# Reading an antibody interface with a Kingella antitoxin

An arginine projects from a helix of the Xre family antitoxin of Kingella oralis, next to a stretch of small, nonpolar side chains. This surface is the target of an antibody Fv.

Target sequence: MATRKATMPPLKPIRNEAEYRAALAVLSRFFDSNPDAASQESSDYHEALAALVEQYEAAHYPINDRP

Starting Fv: VH: QVQLVQSGAEVKKPGSSVKVSCKASGGSISDDLISWVRQAPGQGLEWMGWILPSLGLANYAQKFQGRVIITADESSNTAYMELNSLKSEDTAVYYCAKHYKEYKGRSGIPEYDGMDIWGQGTMVTVSS VL: DIVLTQTPLSLPVSLGDQASISCRSSQSLVSSSGNTYLHWYLQKPGQSPKLLIYKVSNRFSGVPDRFSGSGSGTDFTLKISRVEAEDLGVYFCSQDLGLLPFTFGAGTKLELK

A model of the two together, with the target as the first chain:
Amino acid sequence: MATRKATMPPLKPIRNEAEYRAALAVLSRFFDSNPDAASQESSDYHEALAALVEQYEAAHYPINDRP
Amino acid sequence: QVQLVQSGAEVKKPGSSVKVSCKASGGSISDDLISWVRQAPGQGLEWMGWILPSLGLANYAQKFQGRVIITADESSNTAYMELNSLKSEDTAVYYCAKHYKEYKGRSGIPEYDGMDIWGQGTMVTVSS
Amino acid sequence: DIVLTQTPLSLPVSLGDQASISCRSSQSLVSSSGNTYLHWYLQKPGQSPKLLIYKVSNRFSGVPDRFSGSGSGTDFTLKISRVEAEDLGVYFCSQDLGLLPFTFGAGTKLELK
Repeated sequence: MATRKATMPPLKPIRNEAEYRAALAVLSRFFDSNPDAASQESSDYHEALAALVEQYEAAHYPINDRP
Repeated sequence: QVQLVQSGAEVKKPGSSVKVSCKASGGSISDDLISWVRQAPGQGLEWMGWILPSLGLANYAQKFQGRVIITADESSNTAYMELNSLKSEDTAVYYCAKHYKEYKGRSGIPEYDGMDIWGQGTMVTVSS
Repeated sequence: DIVLTQTPLSLPVSLGDQASISCRSSQSLVSSSGNTYLHWYLQKPGQSPKLLIYKVSNRFSGVPDRFSGSGSGTDFTLKISRVEAEDLGVYFCSQDLGLLPFTFGAGTKLELK
């Protein structure tokens, strides 16, 4: 029987400003801490969340440049 | 003000599972950070994980990884914690708690601080 | 994980005494943005914990001003200027620096002599 690794829940698209602001709050805490000490799984998950945030920003804040 | 009401006490056998509910009233928890914390009899507090319901985002303490599932149902304003493969060491009071959501500056981006609203606790007893 | 060490584990007092509880962290709790994520809770017998102080020194709403928090980096102190009967119980420090993992100190029981 194959052993399944515990994983983070699947991410979903950001749909509105409240979700966007909540995602920013989570990312801020992760990147404000010592992200180099985080597990690879945690780091990959937060980078995926960051990509979803960037996607939302591109659709809703085109003149508000990001990275 | 948000209030958190938890499901009733449970007696379980080793190897079974328990699912504790945490229903919120007086405000939505969709954009709140909700933690689960347990306390074995006569012992201190132990954080298990959190959920942010609107994002479907949950994180667990390493100790519980693979045994705990934290979920939420936004339509019923209820968070859940399921703990599998129960052992006698899992006998504890289980709390849900909402983090204080502080807004500093003008961005509208919240900061999640300490846990300001706690449920009443759910005693789970695991005995043969 | 970040370990929080509380001292003392038991603190017998008389009403009216000043009380001081220490919490020491195994690593700095200061984020790169300058916030320090150390919180204090009181748990009275038979009750859920209650938030007293968040981010070192901020008294939560409704908390009397006889409670004060201080400290920096790794060393933190909760003080009660004049202990009242309703202050008896177990005090926990906690940290949530990166939102994963959260940890608690072992607790300090404030009790009558």

All structures and outcomes here come from a structural model, so they are plausible predictions that no experiment has checked. Binder residues are marked HC (heavy chain) or LC (light chain), and unmarked residues belong to the target. Numbering runs sequentially along each chain.

Initially, the light chain gathers around that arginine, R29, and nearby D32, while heavy-chain loops cover the helix from E19 to V26.

## 1. HC L52R, HC L55I and LC Y37S

HC L52 rests on A22, HC L55 on E19, A22 and A23, and LC Y37 on R29. What happens when all three change?

The predicted effect is strongly negative, and the starting design remains the running best. No reliable pose emerges. Arginine may be too large and charged for the alanine patch, though any of the changes could be responsible.

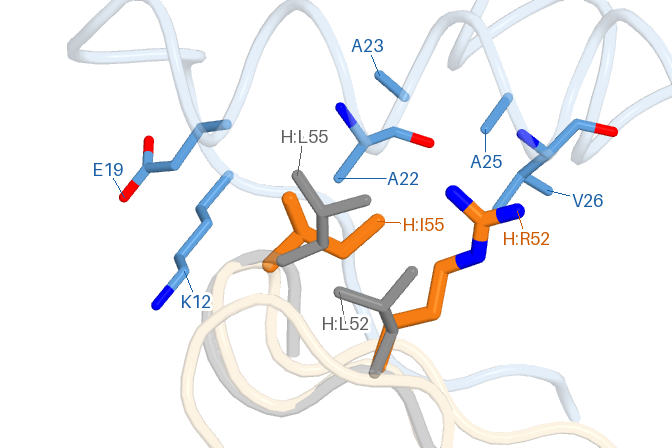
HC L52R and HC L55I are overlaid on the earlier pose near E19, A22 and A23, with old side chains gray, new ones orange and target residues blue. These views use one predicted model apiece and draw its polar contacts as dashes; the text goes by what most predictions agree on, which may be fewer bonds.

## 2. HC I109S and LC L99V

HC I109 lies against L24 and A25, while LC L99 grazes V26. How do smaller side chains fare?

The predicted effect is about neutral, and neither change is kept. The serine only brushes R21 and L24, and the valine N34 and P35. This suggests that the isoleucine's packing is dispensable.

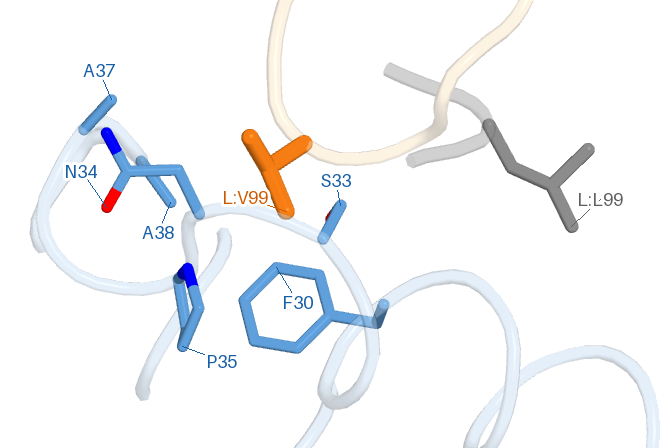
LC L99V appears near N34 and P35, with the old binder overlaid on the new pose.

## 3. HC L57A and LC T36I

HC L57 contacts V26 and Y45, whereas LC T36 has no lasting target contact. What follows from trimming one and making the other nonpolar?

With a positive predicted effect, this design becomes the running best. HC A57 meets L11 and Y45, while LC I36 still has no steady partner. Elsewhere, HC D31 reaches A18 and LC Y37 hydrogen-bonds to D32, although HC E74 nears the like-charged E19. Alanine may let its loop settle more comfortably, but its contribution is not isolated.

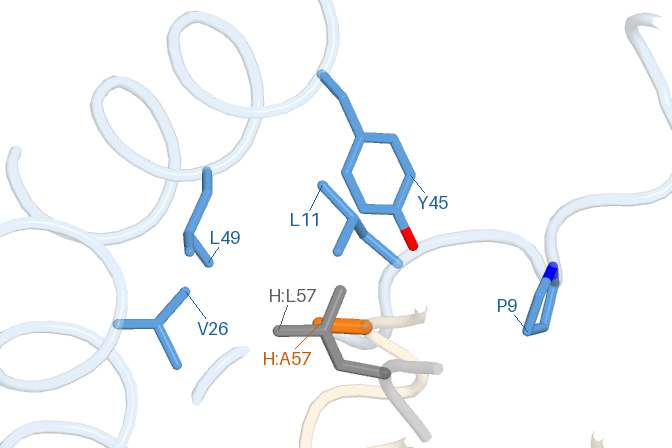
HC L57A is shown with L11, V26 and Y45.

## 4. HC G108T, HC I109L and HC Y112N

HC G108 skims R21, HC I109 covers L24 and A25, and HC Y112 touches A25 and makes a backbone hydrogen bond with R29. How does their loop respond?

The predicted effect is large and negative, so the changes are dropped. The binder can no longer be placed confidently. Losing glycine's flexibility or tyrosine's ring could disturb the loop.

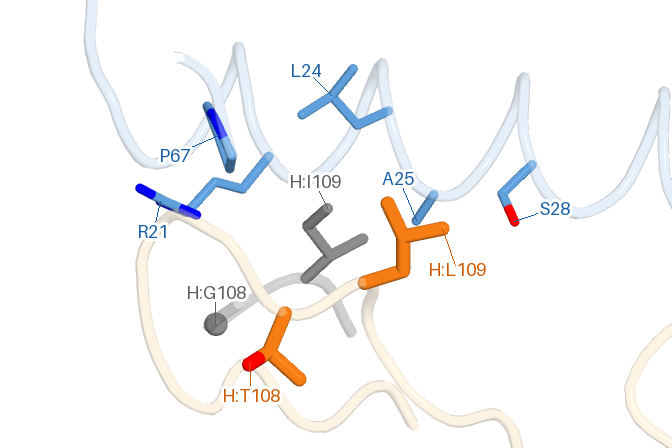
HC G108T and HC I109L are overlaid on the earlier pose beside R21, L24 and A25.

## 5. HC L55I and LC D96S

HC L55 now touches A23 and bonds backbone to backbone with K12. LC D96 holds R29 through a salt bridge and a backbone hydrogen bond. What do isoleucine and serine do here?

The running best stays, as the predicted effect is negative. HC I55 keeps both contacts and adds E19. LC S96 retains only the backbone bond, and LC Y37 stops packing against R29. A weaker predicted hold on the arginine is the likeliest cause.

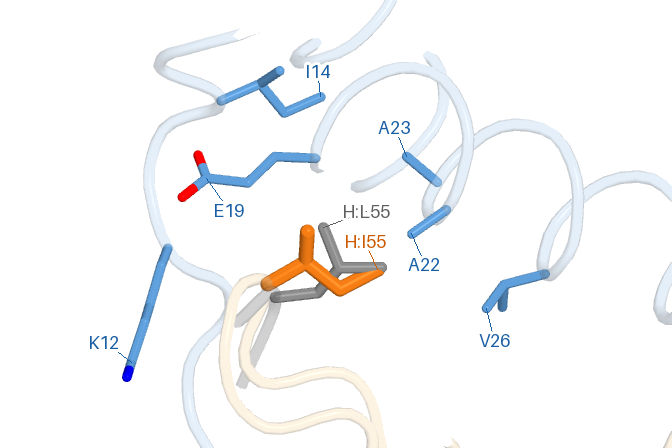
HC L55I is shown among K12, E19 and A23.

## 6. LC Y37W and LC L99V

LC Y37 lies against R29 and hydrogen-bonds to D32, while LC L99 now contacts F30, S33, N34, A37 and A38. What comes of enlarging the ring and shortening the leucine?

The predicted effect is positive, and both changes enter the running best. LC W37 stays on R29, and LC V99 keeps F30, S33 and N34. Several hydrogen bonds to D32 disappear, but LC S32 gains packing there, as does HC I109 on R21. Tryptophan's broader face may suit arginine's flat, charged group.

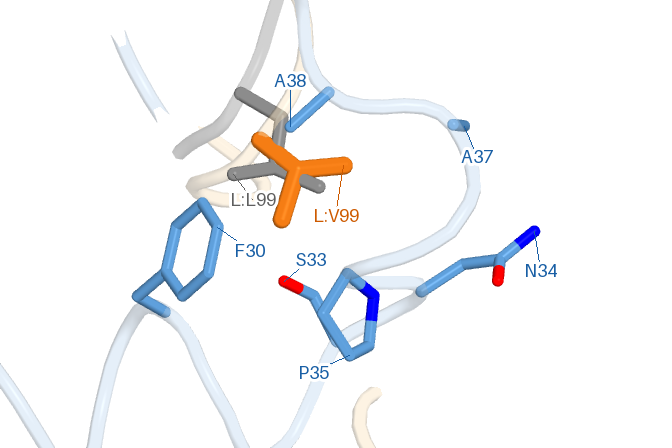
LC L99V is shown beside F30, S33 and N34.

## 7. LC S32N and LC V99P

LC S32 nestles against D32, making two hydrogen bonds to its backbone, and LC V99 touches F30, S33 and N34. How do asparagine and proline compare?

This pair has a strongly negative predicted effect and is discarded. The binder sits differently, with LC N32 bonding to the backbone of F30 and S33, and LC P99 meeting A37. The longer side chain or the stiffer loop may disfavor the earlier fit.

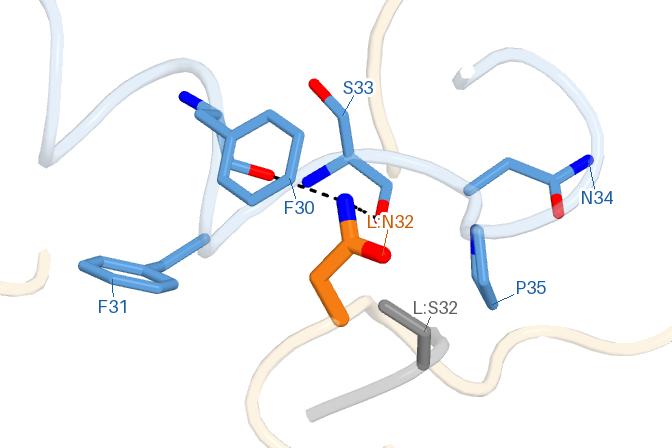
LC S32N appears near F30, F31 and S33, with the old binder overlaid on the new pose.

## 8. LC I36T, LC V99L and LC P101L

Of these residues, only LC V99 steadily touches the target, at F30, S33 and N34. What results from two reversions and the replacement of a proline?

A positive predicted effect makes this the running best. LC L99 now lies on V26 and R29, while the other two positions still lack steady contacts. HC L55 gains E19 and A22, and HC A58 gains P9, as some heavy-chain packing on L11, Y45 and L49 is lost. Removing proline may help by reshaping the loop, though no design tests it alone.

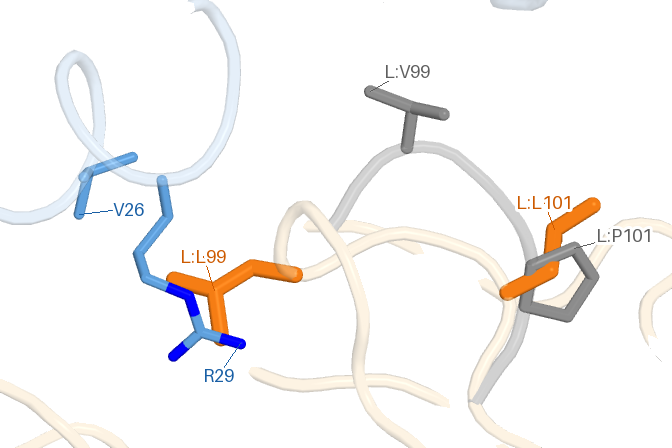
LC V99L and LC P101L appear with V26 and R29, the old binder overlaid on the new pose.

## 9. HC A57L and LC W37Y

HC A57 now only grazes L11 and Y45, and LC W37 covers R29. What if both revert?

The predicted effect is negative, so alanine and tryptophan stay. HC L57 reaches V26, Y45 and L49, but its loop's backbone bonds to K12 rearrange. LC Y37 still meets R29. Leucine's bulk may displace the loop, or the smaller ring may cover the arginine less well.

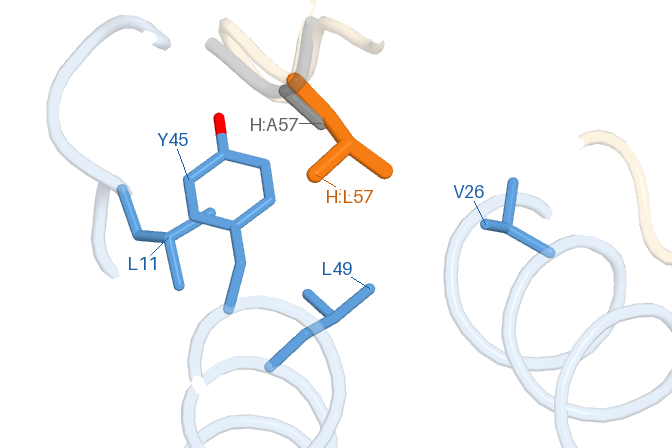
HC A57L is shown with V26, Y45 and L49.

## 10. HC G108S and HC Y112F

HC G108 lightly touches R21, while HC Y112 rests on A25 and makes a backbone bond with R29. What do serine and phenylalanine bring?

Little shifts: the predicted effect is roughly neutral, and the running best stands. HC S108 contacts R21, and HC F112 keeps both interactions and adds V26, while HC I109 loses R21 and A25. The tyrosine hydroxyl seems unnecessary.

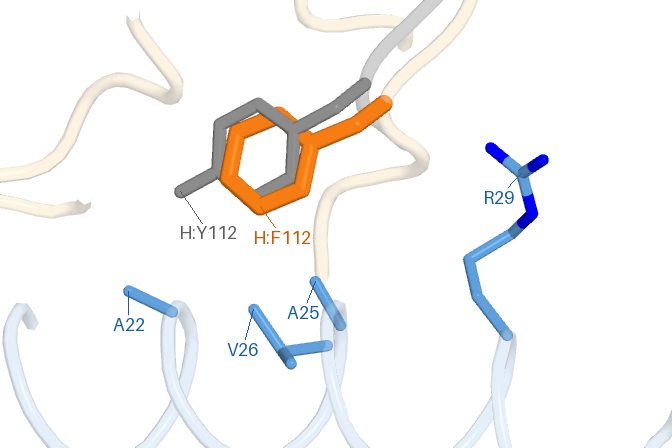
HC Y112F is shown against A25, V26 and R29.

## 11. LC S33D and LC W37Y

LC S33 brushes D32, and LC W37 lies on R29. How does an acid paired with a smaller ring perform?

Together they have a negative predicted effect and are set aside. LC Y37 keeps R29, which LC D33 scarcely reaches. LC S31 loses its packing on D32, and LC S32 its backbone-to-backbone bond. Repulsion from D32 may add to the cost of giving up tryptophan.

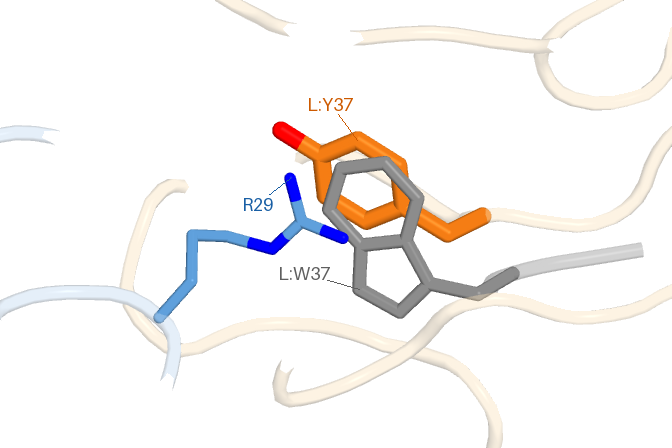
LC W37Y is shown next to R29.

## 12. LC S32R and LC W37E

LC S32 hydrogen-bonds to the backbone of D32, and LC W37 packs against R29. What happens when each takes the charge opposite to its partner's?

The predicted effect is sharply negative, leaving the running best in place. LC E37 does form a salt bridge with R29. LC R32 touches D32 and P35 but lacks serine's side-chain hydrogen bond. Complementary charge apparently cannot replace the broad ring, the snug serine, or both.

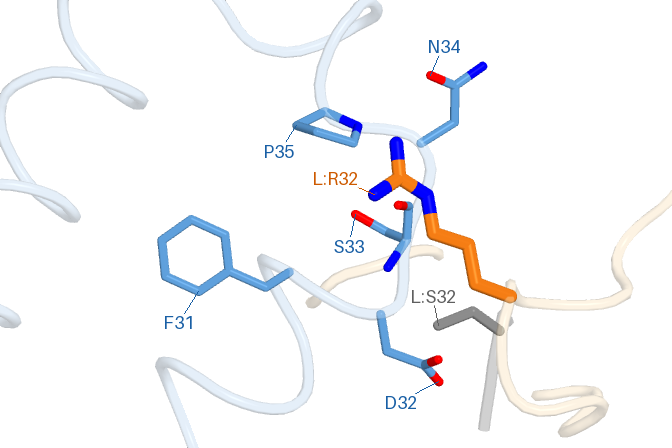
LC S32R is shown near D32 and P35.

## 13. HC S54H and HC G108E

HC S54 contacts E19, and HC G108 just reaches R21. What do larger polar residues do?

Neither is carried forward, because the predicted effect is negative. HC H54 hydrogen-bonds to R15 and E19, and HC E108 forms a salt bridge with R21, but HC L55 loses E19 and A22. Polar contacts compete with water and may not repay that lost packing.

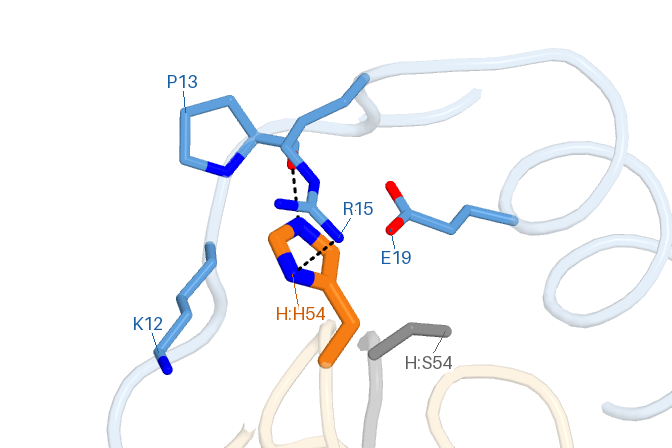
HC S54H is shown with R15 and E19.

## 14. HC L52H and HC Y112P

HC L52 sits on A22, and HC Y112 combines packing on A25 with a backbone bond to R29. How do histidine and proline fare?

The design is rejected with a strongly negative predicted effect. There is no dependable pose to explain it. Histidine may be too polar for the alanine surface, and proline both removes the aromatic ring and constrains the backbone.

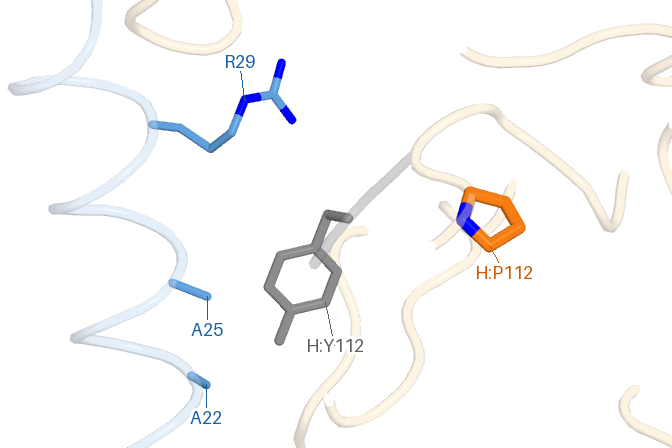
HC Y112P is overlaid on the earlier pose near A25 and R29.

## 15. HC S54N and LC N35K

HC S54 rests against E19, while LC N35 has no steady partner on the target. What do these changes add up to?

The predicted effect is essentially neutral, so the running best is retained. HC N54 keeps E19 and makes a backbone bond with K12, as HC P53 and HC L55 lose theirs. LC K35 makes no lasting contact. The exact bonding pattern at K12 therefore seems adaptable.

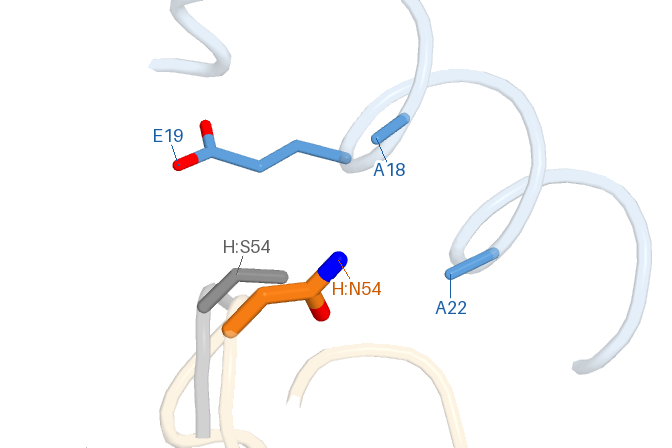
HC S54N is shown beside A18, E19 and A22.

## What the target wants

Design 8 is the overall best, with a confidently modelled interface and a large positive predicted effect relative to the start. Its net changes are HC L57A, LC Y37W and LC P101L.

Final Fv: VH: QVQLVQSGAEVKKPGSSVKVSCKASGGSISDDLISWVRQAPGQGLEWMGWILPSLGAANYAQKFQGRVIITADESSNTAYMELNSLKSEDTAVYYCAKHYKEYKGRSGIPEYDGMDIWGQGTMVTVSS VL: DIVLTQTPLSLPVSLGDQASISCRSSQSLVSSSGNTWLHWYLQKPGQSPKLLIYKVSNRFSGVPDRFSGSGSGTDFTLKISRVEAEDLGVYFCSQDLGLLLFTFGAGTKLELK

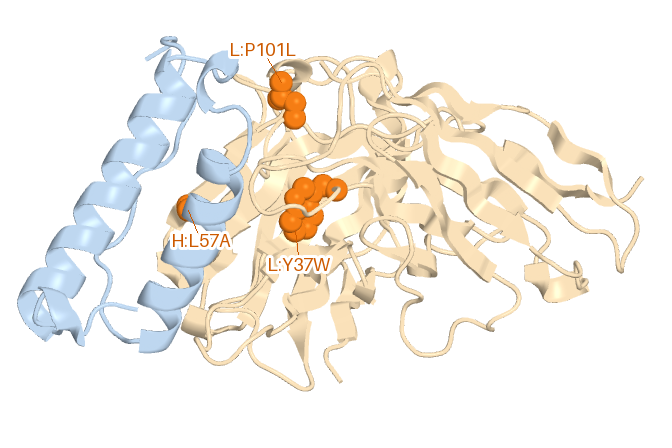
The final complex shows the target in pale blue and the binder in pale orange, with side chains that differ from the start as orange spheres.

The predictions favor surrounding R29 with a broad aromatic ring at LC 37, an acid at LC 96 and a backbone hydrogen bond from HC 112, where tyrosine or phenylalanine fits. Beside D32, they favor a small serine at LC 32. Along the alanine-rich helix, they favor nonpolar cover from HC L52, HC L55 and HC P110. Alanine at HC 57 and leucine at LC 101 accompany gains, perhaps by helping their loops settle.

The predictions disfavor designs with polar or charged residues at HC 52, no aromatic ring at HC 112 or LC 37, larger side chains at LC 32, or an acid at LC 33. Because the changes come in groups, each preference is an inference. Overall, the predictions favor preserving close fit over trading it for extra salt bridges.